# Fitting an antibody to the loops of a DUF2190 protein

The surface this antibody covers on its target, a DUF2190 family protein, is a patch of glycine- and alanine-rich loops and the strands beside them. Such small residues leave much of the backbone within reach.

The target sequence: MAKNQRYTHNRHISLTAPAGGAVSGNPYKIGQYVGVAQTSAAAGEKFTLWLDGSYDLTVTGTLTEGQAVYITGANALTATATGNYPFGVANAAKGTGSGVVEVAPFGKITNTAAL

The starting antibody Fv: VH: QVQLQESGPGLVAPSQSLSITCTVSGFSLTNKTVNWVRQPPGKGLEWLGMIYRNGNPEYNSALKSRLSISKDNSKSQVFLKMNSLHTDDTARYYCARSFIVGMAYWGQGTTVTVSS VL: DIVLTQSPASLSASVGETVTITCRASGNIHRYLAWYQQKQGKSPQLLVYYADRLADGVPSRFSGSGSGTQYSLKINSLQPDDFGSYYCQHTHSSYTFGGGTKLEIK

Here is the predicted structure of the unmutated complex.
Amino acid sequence: MAKNQRYTHNRHISLTAPAGGAVSGNPYKIGQYVGVAQTSAAAGEKFTLWLDGSYDLTVTGTLTEGQAVYITGANALTATATGNYPFGVANAAKGTGSGVVEVAPFGKITNTAAL
Amino acid sequence: QVQLQESGPGLVAPSQSLSITCTVSGFSLTNKTVNWVRQPPGKGLEWLGMIYRNGNPEYNSALKSRLSISKDNSKSQVFLKMNSLHTDDTARYYCARSFIVGMAYWGQGTTVTVSS
Amino acid sequence: DIVLTQSPASLSASVGETVTITCRASGNIHRYLAWYQQKQGKSPQLLVYYADRLADGVPSRFSGSGSGTQYSLKINSLQPDDFGSYYCQHTHSSYTFGGGTKLEIK
Repeated sequence: MAKNQRYTHNRHISLTAPAGGAVSGNPYKIGQYVGVAQTSAAAGEKFTLWLDGSYDLTVTGTLTEGQAVYITGANALTATATGNYPFGVANAAKGTGSGVVEVAPFGKITNTAAL
Repeated sequence: QVQLQESGPGLVAPSQSLSITCTVSGFSLTNKTVNWVRQPPGKGLEWLGMIYRNGNPEYNSALKSRLSISKDNSKSQVFLKMNSLHTDDTARYYCARSFIVGMAYWGQGTTVTVSS
Repeated sequence: DIVLTQSPASLSASVGETVTITCRASGNIHRYLAWYQQKQGKSPQLLVYYADRLADGVPSRFSGSGSGTQYSLKINSLQPDDFGSYYCQHTHSSYTFGGGTKLEIK
């Protein structure tokens, strides 16, 4: 065991809520972190983001099981890759339009939009 | 018990600066975001800006060049300064603590009249 | 900057009626919308946050709804204490308020 280890697991993290606030149950990208808010907070105040697990989340667009899900600059989830950031993986298929699907967030990503 | 109270000059001449102090109690400024809002007589609400727990402010883009928001955590005070006043700046000025979305705790407001 | 348009600007209604006030955003605000009540001479009071969540102590006859660019506040069974002005506000970007709706007794 390394003596400089802070935590054995990093499944959730305390972060600063974005300009609009953070709402429990919603997906967020905070820098390179992607996950689902466990707690709610006003803009500029601390909230907890879960980085793993899976969640029933609203996603726009058609998905197949195992397909990548992306997050927009407004923290909306989409099947559309171009111009958006990686968020996680769909654990089930979903038809066209906006609808709920089980999504597993990646937790940490590169801060580069998909091409 | 969360409370906010504004204190301002009442009457100010045009072209001068406005300074208002918001004194808070029942919470720490190191943990919460505070907003400034004004309301001209008989008119609607206008958001002026806010200051985050870390001391960084955000401003209404239309007023940004004339506004400054700061705070003193040890005195539990938030400060609003507005330069280059004109009569359209006559309003009731509120400070309010942010909630998750919106503002749940408001001061009673202080009236500022800009007149020669 | 996103502009909020409230309608109607004023509304007359009787005690016991149900009324609906609307707030239209010029762009998607993703449910980051709050509703306030303000009685004459008093500070605003938060009623609803995140489009449809009631603030603490707000009676259940108040309800919010909407998504995208269209939002509503509904007041069931109006009480005498409900007359006053109502404002929407978004926090998606510049924290803009709507122009307000004055609710008067008929």

Antibody residues carry a VH or VL label, unlabelled residues belong to the target, and numbering runs sequentially along each chain. All structures and effects on binding here come from a prediction model, with nothing measured in a laboratory. Each design is built from, and compared with, the best so far: the incumbent.

## The Gly20 loop and its neighbours

What happens when VL Tyr32→Thr is paired with VL Tyr95→Glu? The first tyrosine rests on Gly20 and hydrogen-bonds to Tyr28, while the second grazes Gly20 and Ala43. The design ranks far lower. No reliable pose emerges, so lost ring contacts are only a plausible explanation.

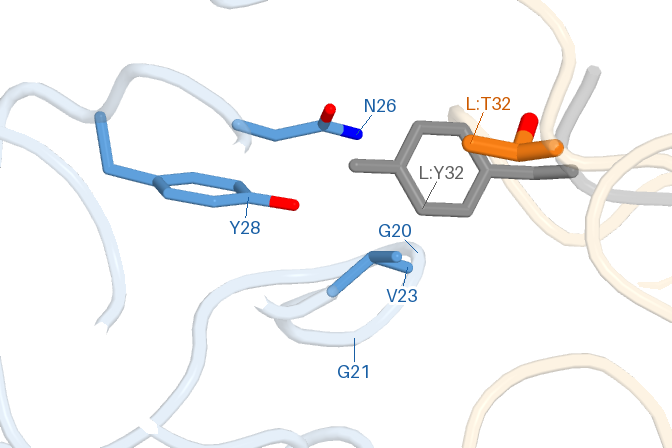
VL Tyr32→Thr near Gly20 and Tyr28, with the old side chain gray, the new one orange and target residues blue. Only one of the repeated predictions is pictured each time, with dashes for its possible hydrogen bonds; the text follows the consensus of the predictions, so the two can differ.

How about VH Phe99→Arg with VL Tyr95→Gly? The phenylalanine only brushes Ala42, and the tyrosine sits just as lightly on Gly20 and Ala43. The modelled interaction gets much weaker, and the antibody's placement becomes uncertain. Such faint contacts don't explain the drop.

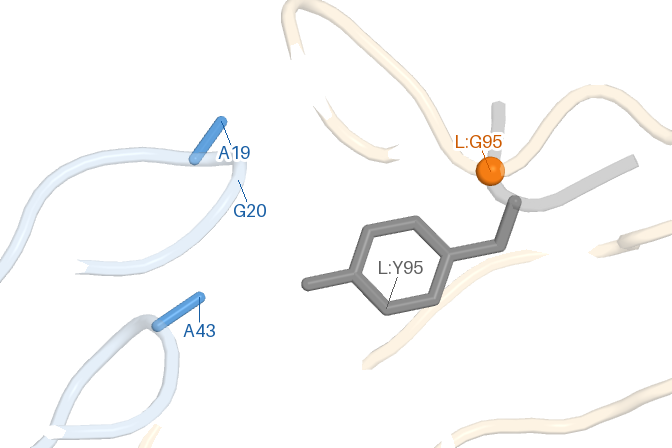
VL Tyr95→Gly beside Ala19, Gly20 and Ala43.

## Around Ser40 and Asn26

What do the polar mutations VH Ile100→Asn and VL Tyr50→Asp do? The isoleucine lies against Ser40; the tyrosine covers Val23 and hydrogen-bonds to Asn26. This design ranks higher and becomes the incumbent. VH Asn100 stays against Ser40, while VL Asp50 keeps Val23 and hydrogen-bonds to Ser40. Some packing is lost elsewhere, but new hydrogen bonds link VH Arg53 to Gly44, VL His30 to Asn26 and VL Tyr32 to Gly21. That richer polar network may explain the gain.

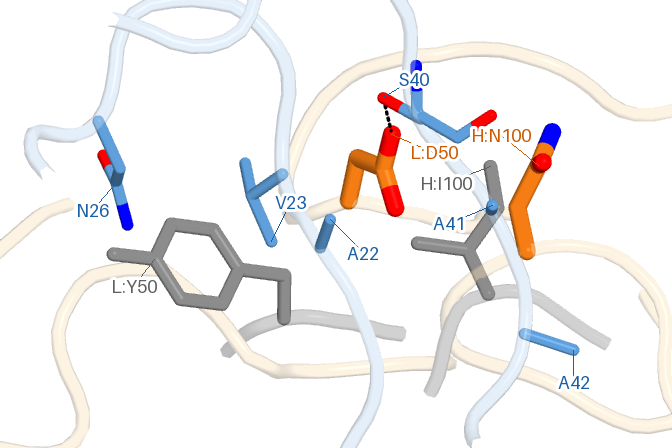
VH Ile100→Asn and VL Tyr50→Asp around Val23, Asn26 and Ser40.

Where do VH Asn100→Lys and VL His30→Tyr lead? The asparagine touches Ser40, and the histidine's backbone hydrogen-bonds to Asn26. The modelled interaction gets stronger, and both mutations are kept. VH Lys100 adds a hydrogen bond to the Ser40 backbone, while VL Tyr30 retains the Asn26 bond and reaches Ala76. Longer reach could be helping at either position.

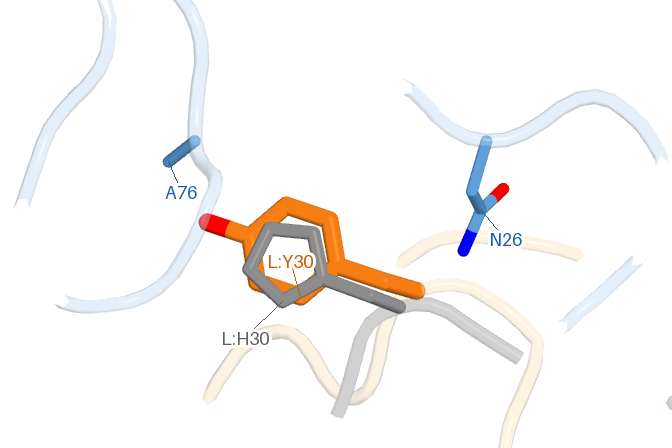
VL His30→Tyr with Asn26 and Ala76.

What follows from VH Phe99→Tyr and VH Lys100→Pro, which replace a light touch on Ala42 and the new bond to Ser40? The result ranks far lower. VH Tyr99 still only skims Ala42; VH Pro100 meets Ser40 and Ala41 but cannot donate a hydrogen bond. That loss probably hurts, as may VH Arg53 now lying near the similarly positive Lys46.

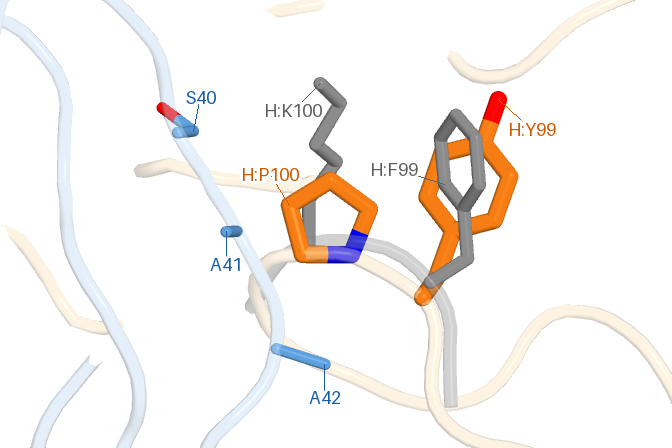
VH Phe99→Tyr and VH Lys100→Pro alongside Ser40, Ala41 and Ala42.

## From Ala43 and Gly44 across to the light chain

How does VH Tyr52→Phe fare with VL Tyr95→Arg? The VH ring lies over Ala43 and Gly44, and the VL tyrosine now hydrogen-bonds to the Gly20 backbone. The modelled interaction is much weaker, with no dependable pose. Adding a charge is chemically more drastic than removing a hydroxyl, but the effects can't be separated.

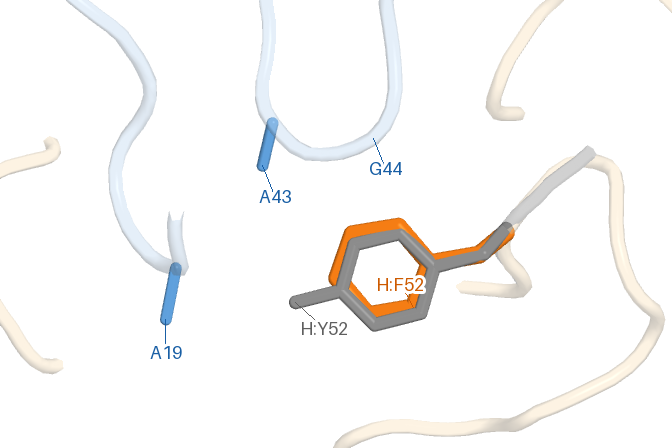
VH Tyr52→Phe near Ala43 and Gly44, with the variant laid onto the earlier design's pose.

What if VH Tyr52→Asn comes with the reversion VL Asp50→Tyr? The old ring covers Ala43 and Gly44, while the aspartate touches Val23 and bonds to Ser40. This pair ranks far below the incumbent. VH Asn52 hardly reaches Gly44, and VL Tyr50 returns to Asn26. The bonds from VH Lys100 to Ser40 and VL Tyr30 to Asn26 also vanish. Together, the losses apparently outweigh a new salt bridge between VH Lys32 and Glu45.

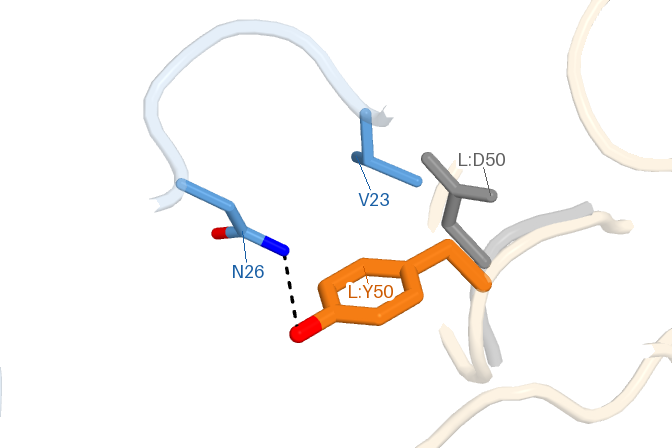
VL Asp50→Tyr by Val23 and Asn26, with the old binder laid onto the new pose.

And the aliphatic pair VH Tyr52→Leu and VH Lys100→Ile, replacing the ring on Ala43 and Gly44 and the amine bonded to Ser40? The modelled interaction weakens sharply. VH Leu52 keeps only Ala43, and VH Ile100 touches Ser40 without bonding to it. VH Arg53 again approaches Lys46, so repulsion may add to the cost.

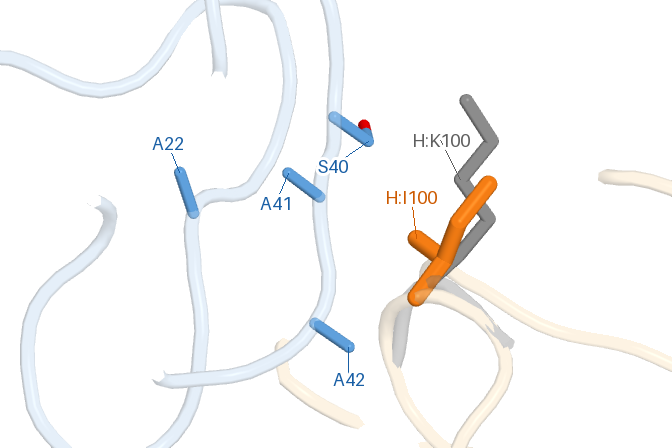
VH Lys100→Ile near Ala22, Ser40 and Ala41.

What comes of VH Lys32→Ser with VL Tyr32→Leu? The lysine just grazes Glu45, whereas the tyrosine now spans Gly20, Gly21, Val23 and Tyr28, hydrogen-bonding to Tyr28 and the Gly21 backbone. The design ranks far lower and cannot be placed with confidence. Leucine has neither a flat ring nor a hydroxyl, making it the likelier cause.

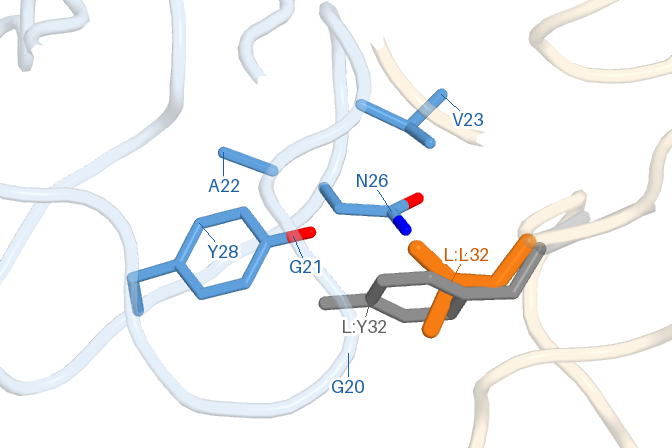
VL Tyr32→Leu among Gly20, Gly21, Val23 and Tyr28.

How do VH Tyr52→Val and VL His92→Tyr compare with the incumbent? The outgoing tyrosine sits on Ala43 and Gly44, and the histidine scarcely meets Ala74. The modelled interaction strengthens, giving a new incumbent. VH Val52 preserves both contacts, VH Met50 settles onto Ala43 and VH Arg53 onto Gly44. VL Tyr92 hydrogen-bonds to the Ala74 backbone. Closer packing, the new bond or both could be responsible.

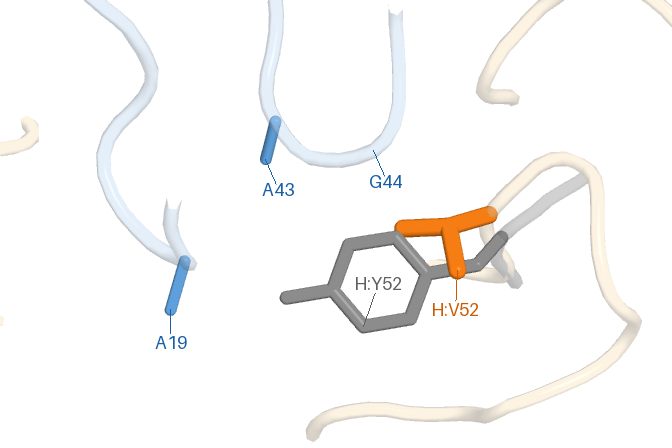
VH Tyr52→Val next to Ala19, Ala43 and Gly44.

## The patch beside Tyr28

What happens with VL Tyr32→Ser and VL Tyr95→His? Both tyrosines rest on Gly20, and the first also contacts Gly21, Val23 and Tyr28. The ranking falls steeply. VL Ser32 only brushes Gly20 and Val23, and VL Thr91 loses its packing on Gly20. VL His95 hydrogen-bonds to the Ala19 backbone, seemingly too little compensation for the uncovered surface.

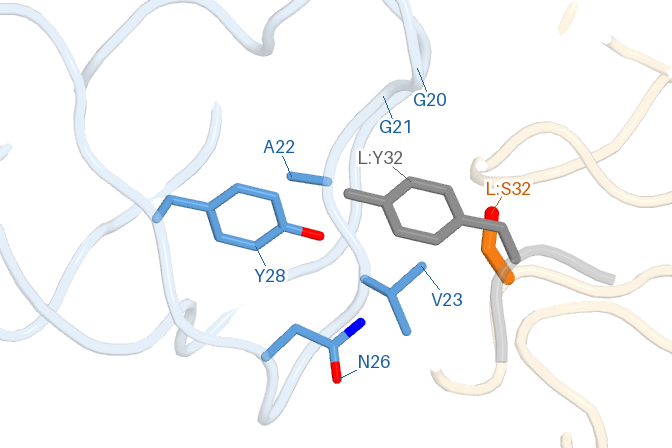
VL Tyr32→Ser facing Gly20, Val23 and Tyr28.

What about a different ring, VL Tyr32→His, alongside VH Lys100→Ile? The tyrosine bonds to Gly21 and Tyr28, the lysine to Ser40. This design ranks lower. VL His32 keeps Val23 and the Tyr28 bond, and bonds to the Gly20 backbone, but covers less surface. VH Ile100 offers Ser40 only packing. Histidine may partly stand in for tyrosine, which would fit a milder decline than in the other designs mutated there.

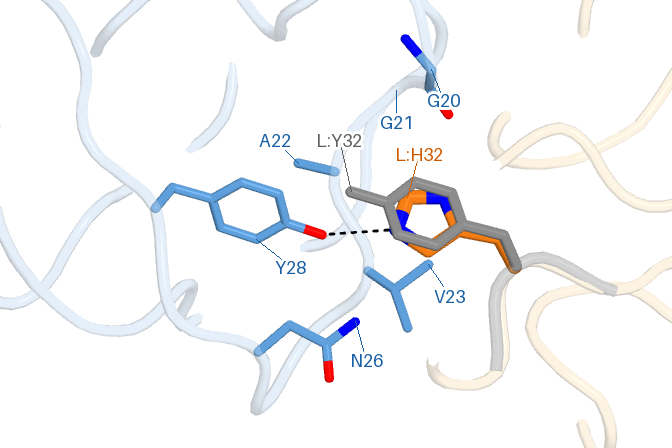
VL Tyr32→His with Gly20, Gly21, Val23 and Tyr28.

## The heavy chain along Ser40 to Glu45

What is the effect of VH Met50→Leu and VH Val52→Glu? Both old residues touch Ala43, and the valine also meets Gly44. The ranking is essentially unchanged, so the incumbent stays. VH Leu50 makes no consistent contact, but VH Glu52 keeps both of valine's, and VH Val101 picks up Val23. This suggests some tolerance at these positions, even for a charge.

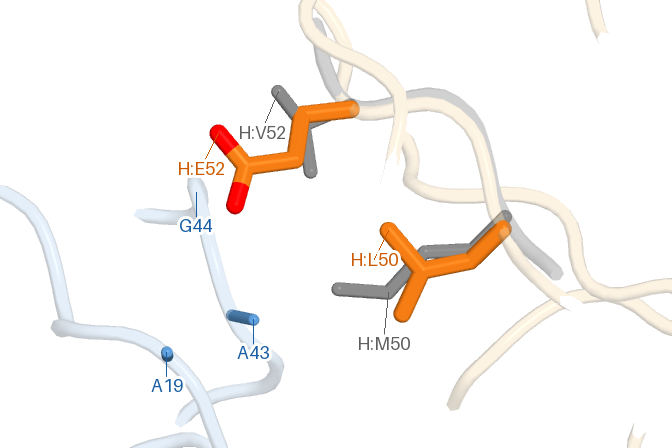
VH Met50→Leu and VH Val52→Glu near Ala19, Ala43 and Gly44.

How does VH Arg53→Leu do with VH Lys100→Ile? The arginine lies along Gly44 and Glu45 and bonds to the Gly44 backbone, much as the lysine does at Ser40. The modelled interaction becomes far weaker. VH Leu53 touches Gly44 and VH Ile100 touches Ser40 and Ala41, but the pose shifts and VH Thr33 loses its bond to Glu45. The missing hydrogen-bond donors probably help hold the heavy chain in register.

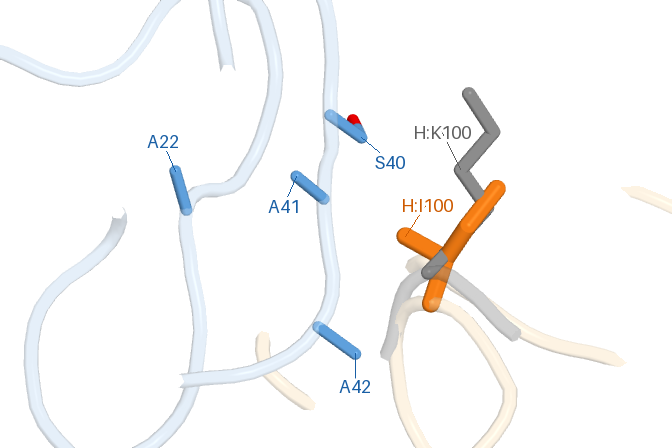
VH Lys100→Ile beside Ser40, Ala41 and Ala42.

What do the bulkier VH Ser98→Arg and VH Lys100→Tyr bring? The serine lightly contacts Ala42 and Glu45, while the lysine holds the Ser40 backbone. The design lands far lower, without a trustworthy pose. Crowding is possible, though there are no contacts to confirm it.

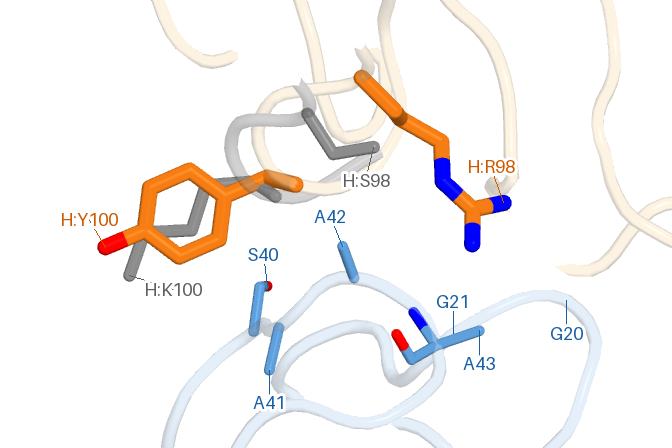
VH Ser98→Arg and VH Lys100→Tyr near Gly20, Ser40 and Ala42.

Where does VH Val101→Leu with VL Tyr95→Asn rank? The valine skims Gly20, Ala22 and Val23, and the tyrosine leans on Gly20. It ranks far below the incumbent. VH Leu101 fits against Gly21, Ala22, Val23 and Ala41, but VL Asn95 has no lasting contact, and VH Lys100 trades its Ser40 bond for a backbone-to-backbone bond with Ala42. The extra packing appears not to repay those losses.

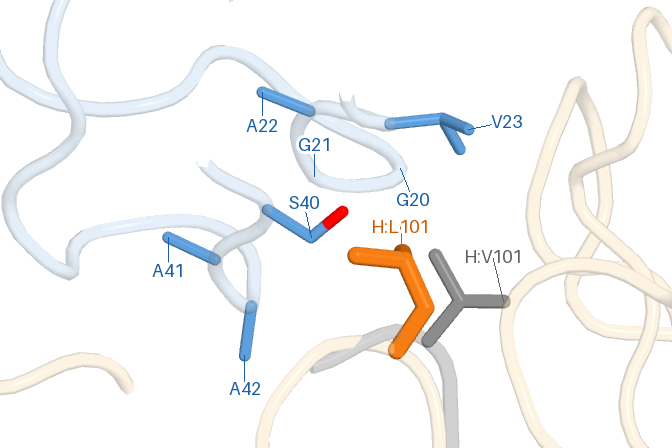
VH Val101→Leu among Gly21, Ala22, Val23 and Ala41.

## What this surface wants

The best design carries VH Tyr52→Val, VH Ile100→Lys, VL His30→Tyr, VL Tyr50→Asp and VL His92→Tyr. It ranks far above the start, and its interface is predicted with confidence.

Its sequence: VH: QVQLQESGPGLVAPSQSLSITCTVSGFSLTNKTVNWVRQPPGKGLEWLGMIVRNGNPEYNSALKSRLSISKDNSKSQVFLKMNSLHTDDTARYYCARSFKVGMAYWGQGTTVTVSS VL: DIVLTQSPASLSASVGETVTITCRASGNIYRYLAWYQQKQGKSPQLLVYDADRLADGVPSRFSGSGSGTQYSLKINSLQPDDFGSYYCQHTYSSYTFGGGTKLEIK

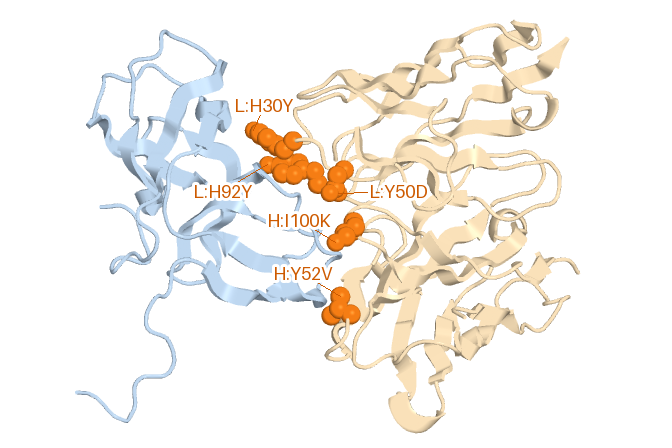
The whole final complex, with the target pale blue, the binder pale orange and side chains that differ from the start as orange spheres.

The predictions favor side chains that hydrogen-bond to the target's exposed backbone: VH Lys100 to Ser40, VH Thr33 to Ala43, VH Arg53 to Gly44, VL Thr91 to Gly20 and VL Tyr92 to Ala74. They also favor aromatic cover for the glycine loop, from VL Tyr95 and especially VL Tyr32, which bonds to Gly21 and Tyr28. VL Asp50 supplies a short polar partner for Ser40, and VL Tyr30 reaches Ala76. Over Ala43 and Gly44, VH position 52 needs no ring: valine and glutamate both maintain the packing.

The models argue against replacing VL Tyr32 or VL Tyr95, trading the backbone-binding VH side chains for hydrophobic ones, or bringing positive charge close to Lys46. Because every mutation comes paired with another, these position-by-position preferences remain inferences.